# Refining a minibinder against Alba

The binder covered a largely nonpolar surface formed by helices and adjoining loops of Alba, a DNA/RNA-binding protein from Nitrososphaerota. All structures and binding outcomes here were computed, and none was measured.

Target sequence: MIPQIIIGKKPLLRYVTACLTTFNSGSNRVVLRARGRRISSCVDVVNMLRKGFLVDITIERISIGTEKISIDNKEKNISYIEIVLRR

Starting binder, 63 residues in three helices: MKELTEEELEEEFEEVLSRAVEAGIFPYLKKGNIGKVVKFFAEYMSKEELAEAIEYLKEILNS

The surface included Alba's Leu13, Leu20, Met48, Gly52 and Phe53, bordered by polar residues. Every mutation was made in the binder, and each mutant was built from and compared with the reference, the best design so far.

## Mutant 1

The variant with methionine in place of Phe40 and phenylalanine in place of Tyr56 was predicted to bind about as well as the reference, which stayed. Phe40 had lain against Alba's Asn47, Met48, Lys51 and Gly52, and Tyr56 against its Leu13, Arg14 and Thr17. Both replacements preserved nonpolar bulk, but no reliable pose showed whether those contacts survived.

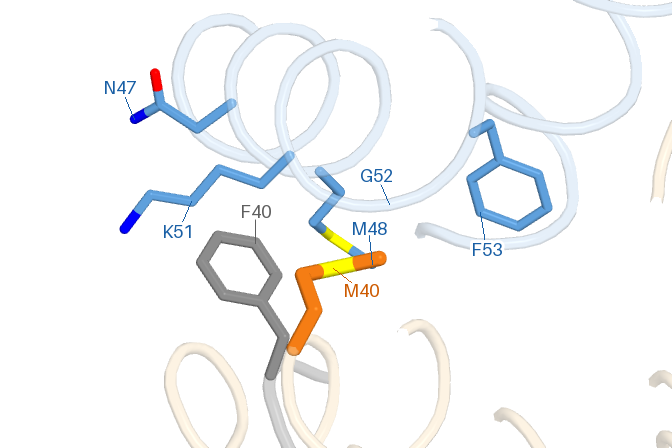
Methionine (new, orange) in place of Phe40 (old, gray), with Alba's Asn47, Met48, Lys51 and Gly52 (blue). The close-ups each come from a single predicted structure, whose polar contacts are dashed; the discussion ignores those that don't recur across predictions.

## Mutant 2

Consider phenylalanine in place of Tyr28 and aspartate in place of Asn33. Predicted affinity neither rose nor fell, and neither was kept. The new ring still met Alba's Leu20 and added its Asn24 and Val55, while aspartate preserved the contact with its Leu54. The extra contacts brought no evident net benefit.

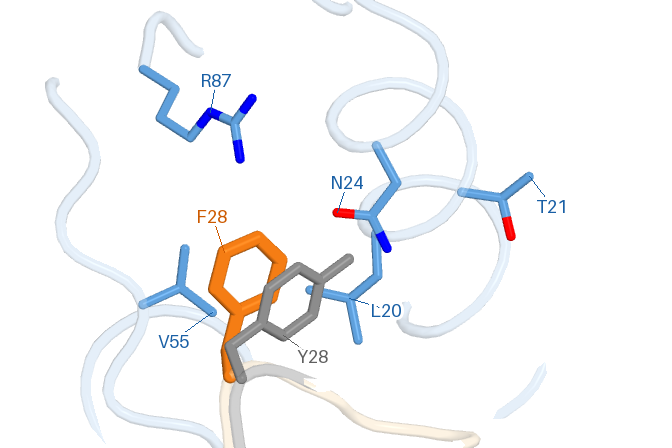
Phenylalanine in place of Tyr28, with Alba's Leu20, Asn24 and Val55.

## Mutant 3

Methionine in place of Phe26, with isoleucine in place of Glu52, weakened predicted affinity and was discarded. Phe26 had spanned Alba's Thr17, Leu20 and Phe53, and Glu52 had rested on its Pro11. A flexible chain may have filled the ring's space poorly, although the mutant could not be placed with confidence.

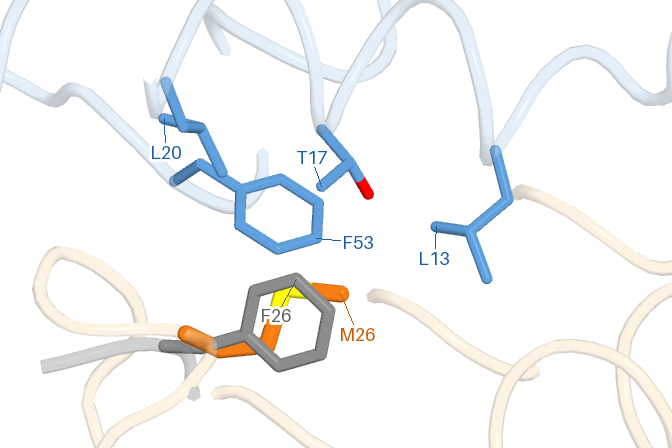
Methionine in place of Phe26, near Alba's Thr17, Leu20 and Phe53.

## Mutant 4

With threonine in place of Phe40 and lysine in place of Phe41, the modelled association seemed to deteriorate, so the reference stood. Both rings had covered Alba's Met48 and Gly52, with Phe41 also reaching its Leu13 and Phe53. The new pose was uncertain, but removing two rings and bringing a charge to a greasy patch was plausibly costly.

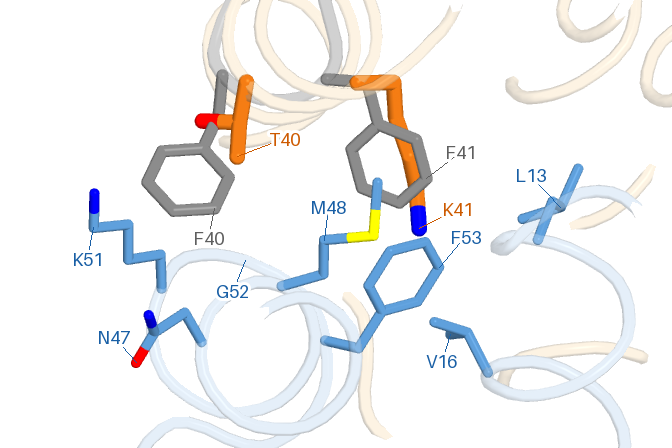
Lysine in place of Phe41 and threonine in place of Phe40, with Alba's Met48, Gly52 and Phe53.

## Mutant 5

The mutant carrying proline in place of Tyr44 and isoleucine in place of Leu57 was expected to bind less avidly and was dropped. Tyr44 had touched Alba's Asp44 and Met48 and hydrogen-bonded to its Asn47, while Leu57 had met its Leu13. No dependable pose emerged, though proline, lacking a backbone amide hydrogen, may have disturbed the binder's second helix.

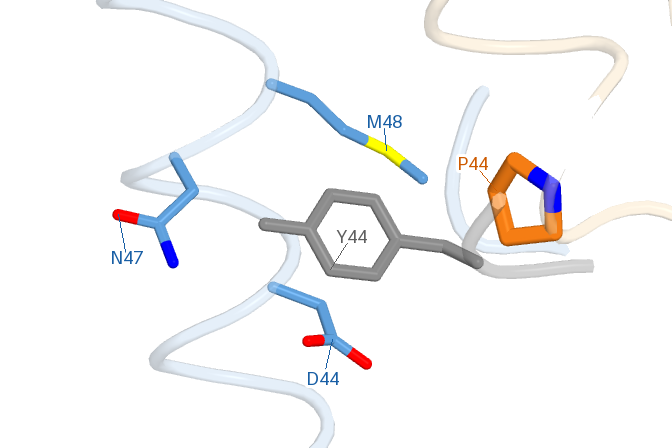
Proline in place of Tyr44, beside Alba's Asp44, Asn47 and Met48.

## Mutant 6

Take methionine in place of Leu29 and alanine in place of Val37. Computed affinity was about the same, and the reference remained. Both positions kept their partners, Alba's Phe53 and Gly52 respectively, suggesting some tolerance among nonpolar side chains. Elsewhere, the binder's Tyr28 gained Alba's Val55, and its Phe41 lost Alba's Leu13.

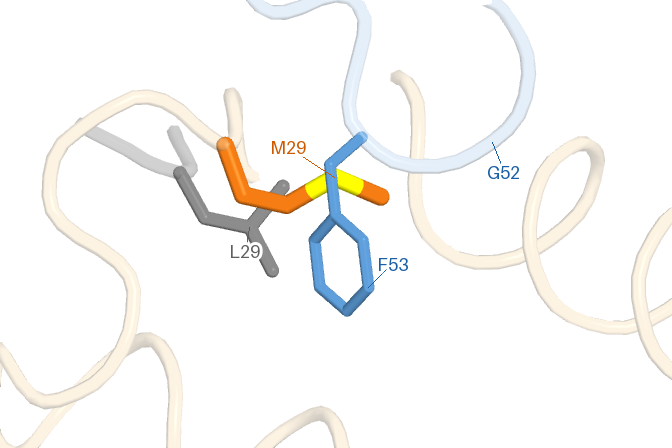
Methionine in place of Leu29, with Alba's Gly52 and Phe53.

## Mutant 7

Alanine in place of Val37, methionine in place of Phe41, lysine in place of Tyr44 and isoleucine in place of Ala53 together weakened predicted affinity. None was kept. Both lost rings had contacted Alba's Met48, and Ala53 had grazed its Leu13. Lost packing or crowding by isoleucine could have contributed, but the pose was too uncertain to tell.

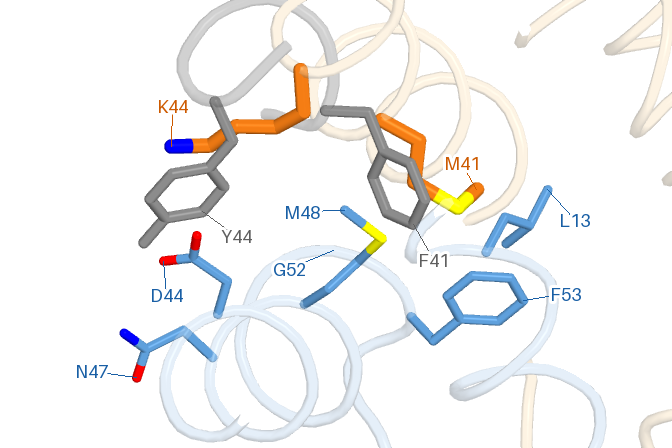
Methionine in place of Phe41 and lysine in place of Tyr44, with Alba's Asp44, Met48 and Phe53.

## Mutant 8

With methionine in place of Leu17, alanine in place of Val37, isoleucine in place of Phe41 and phenylalanine in place of Tyr56, the modelled association seemed to improve greatly. This became the reference.

Met17 reached Alba's Phe53, whereas leucine had made no steady contact. Ile41 held Alba's Met48, Gly52 and Phe53 but not its Leu13, Ala37 only brushed its Gly52, and Phe56 kept tyrosine's partners. The binder's Tyr28 gained Alba's Leu54 and Val55, while Phe40 lost Alba's Asn47 and Met48. A better nonpolar fit around the target's Phe53 could explain the gain, although no mutation was isolated.

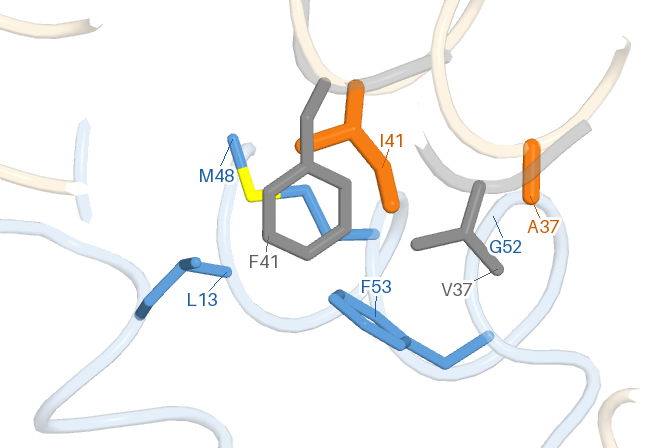
Isoleucine in place of Phe41 and alanine in place of Val37, with Alba's Met48, Gly52 and Phe53.

## Mutant 9

The variant with serine in place of Ala53 and lysine in place of Ile60 was predicted to bind far less avidly and was set aside. Ala53 had sat against Alba's Leu13, and Ile60 had skimmed its Thr17. Lysine may have upset nonpolar packing at the interface or within the binder, but there was no trustworthy pose to confirm this.

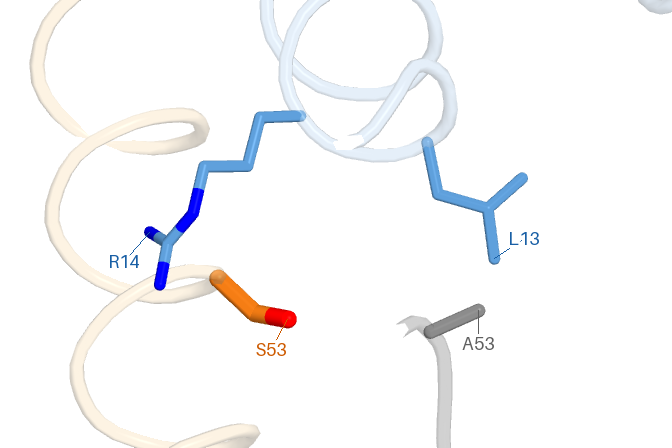
Serine in place of Ala53, overlaid on the earlier design's pose, with Alba's Leu13 and Arg14.

## Mutant 10

Consider histidine in place of Tyr28, valine in place of Phe40, valine in place of Met45 and isoleucine in place of Leu57. Predicted affinity was lowered, and all were dropped. His28 lost Alba's Leu54 but hydrogen-bonded to its Arg87. Val40 and Ile57 kept their partners, Val45 lost methionine's faint contacts, and Tyr44 lost its hydrogen bond to Alba's Asn47. The new bond may not have repaid the reduced nonpolar bulk.

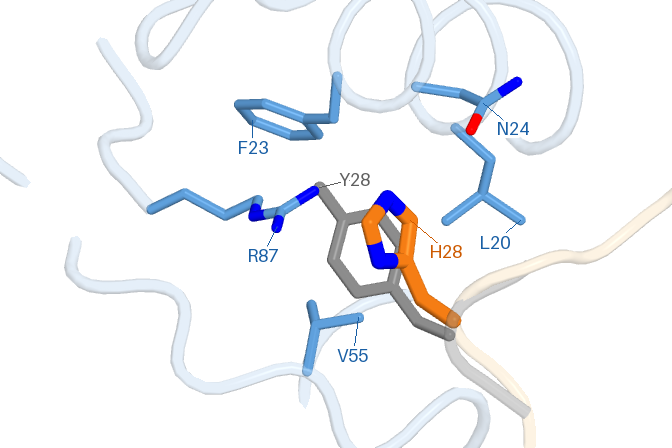
Histidine in place of Tyr28, with the old binder overlaid on the new pose, near Alba's Val55 and Arg87.

## Mutant 11

Proline in place of Lys31, with serine in place of Ala53, improved predicted affinity, and both entered the reference. Position 31 had no steady target contact before or after. Serine kept alanine's contact with Alba's Leu13, which the binder's Met45 now also engaged. These contacts explained little, but serine's return suggested that Lys60 had been the liability in mutant 9.

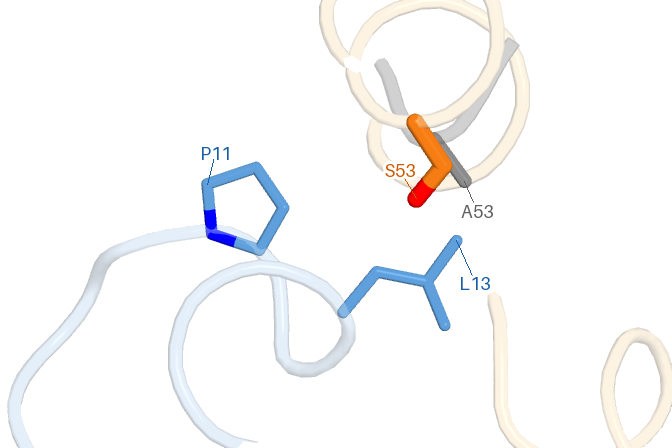
Serine in place of Ala53, beside Alba's Pro11 and Leu13.

## Mutant 12

With leucine in place of Tyr44 and valine in place of Leu61, the computed association seemed to improve greatly, and both were carried forward. Leu44 kept Alba's Met48 but left its Asp44, while position 61 made no steady contact either way.

The binder's Met45 shifted from Alba's Leu13 to its Leu12 and Met48, and Ser53 gained a hydrogen bond to the backbone of that same Leu12. The smaller side chains perhaps let the binder settle more snugly, outweighing a lost salt bridge between its Glu59 and Alba's Arg14.

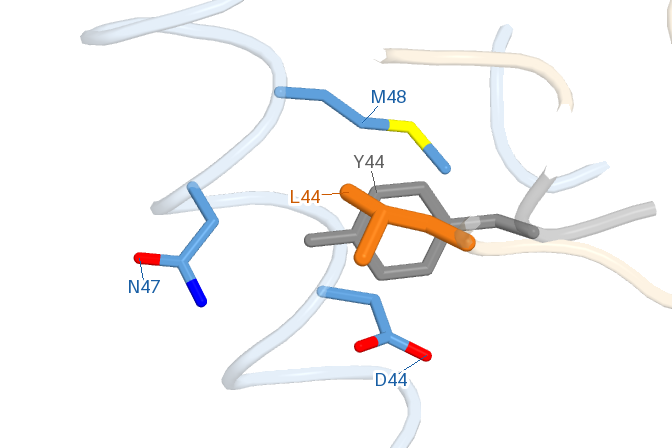
Leucine in place of Tyr44, with Alba's Asp44, Asn47 and Met48.

## Mutant 13

The mutant with arginine in place of Asn33 and threonine in place of Ser46 was expected to bind about as well as the reference, which stayed. Before and after, position 33 only grazed Alba's Leu54 and position 46 had no steady partner, which probably explained the tolerance. The binder's Leu29 lost Alba's Phe53 and Leu54 without evident cost.

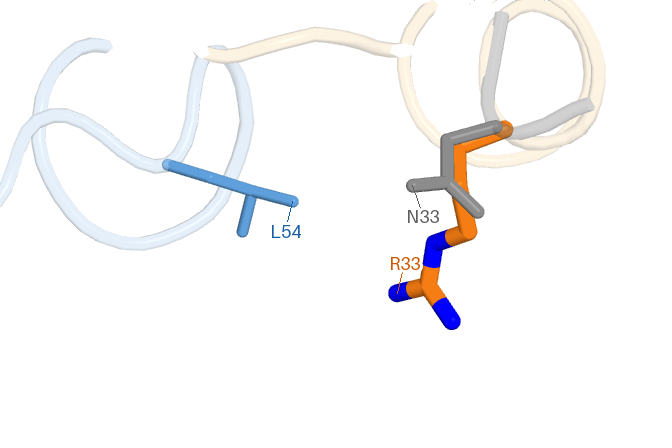
Arginine in place of Asn33, near Alba's Leu54.

## Mutant 14

Take threonine in place of Ser18, proline in place of Tyr28, methionine in place of Phe40 and threonine in place of Ser46. Predicted affinity fell sharply, and none was kept. Neither threonine engaged the target. Pro28 formed a backbone-to-backbone hydrogen bond with Alba's Leu54 but lost its Val55, and Met40 kept its Lys51 but lost its Gly52. Neighboring contacts shifted too, so proline may have reshaped the binder's loop unfavorably.

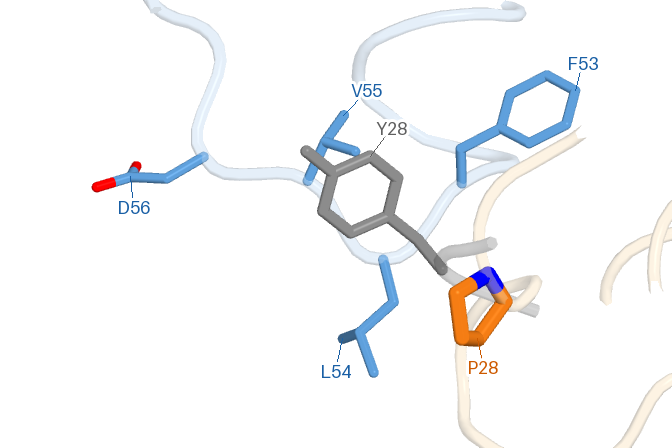
Proline in place of Tyr28, with Alba's Phe53, Leu54 and Val55.

## Mutant 15

Leucine in place of Met17, isoleucine in place of Tyr28, tyrosine in place of Ile41 and leucine in place of Ile60 greatly weakened predicted affinity and were discarded. Leu17 lost Alba's Phe53, Ile28 traded its Leu54 for its Leu20, and Leu60 still skimmed its Thr17. Tyr41 kept isoleucine's partners and hydrogen-bonded to the backbone of Alba's Met48, but the binder's Met45 lost that residue and Alba's Leu12. The larger ring may have wedged the surfaces apart.

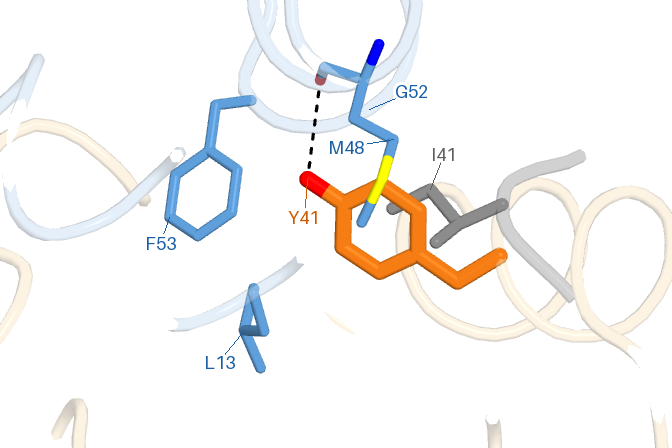
Tyrosine in place of Ile41, with Alba's Met48, Gly52 and Phe53.

## Mutant 16

With glutamate in place of Phe40 and glycine in place of Glu52, the modelled association seemed to deteriorate severely, so the reference stood. Glu40 lost Alba's Gly52 and scarcely reached its Lys51, despite their opposite charges. The new glycine retained little contact with Alba's Pro11, and the binder's Phe26 and Leu29 also lost contacts. Reduced packing and a looser third helix were both plausible causes.

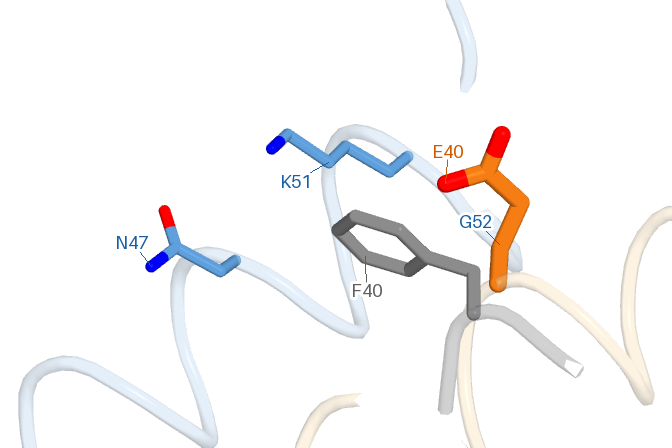
Glutamate in place of Phe40, near Alba's Asn47, Lys51 and Gly52.

## What Alba wanted from a binder

Mutant 12 was the best design, predicted to bind far better than the start, with a confidently modelled interface. It had acquired Met17, Pro31, Ala37, Ile41, Leu44, Ser53, Phe56 and Val61.

Final sequence: MKELTEEELEEEFEEVMSRAVEAGIFPYLKPGNIGKAVKFIAELMSKEELAESIEFLKEIVNS

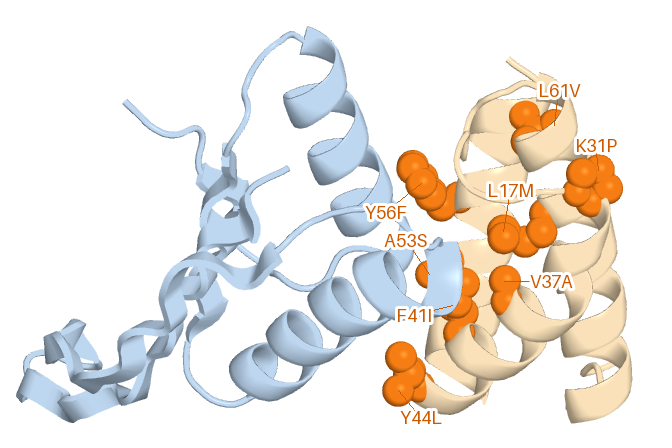
The final complex, with Alba pale blue, the binder pale orange and side chains that differ from the start as orange spheres.

The predictions favored broad nonpolar coverage, although grouped mutations left each position's preference an inference. The binder's Met17, Phe26, Leu29 and Ile41 surrounded Alba's Phe53, while aliphatic side chains at 41 and 44 and methionine at 45 covered its Met48. Aromatic rings at 28 and 40 suited the target's stretch from Lys51 to Val55. The binder's Phe13, Phe56 and Leu57 gathered around Alba's Leu13, with a small serine at 53 bonding to the nearby target backbone and Glu52 resting on Alba's Pro11.

The predictions disfavored mutants that put charge at binder positions 40, 41, 44 or 60, proline at 28 or 44, tyrosine at 41 or glycine at 52, or that removed the ring at 26. They favored new hydrogen bonds only where the surrounding nonpolar packing largely survived.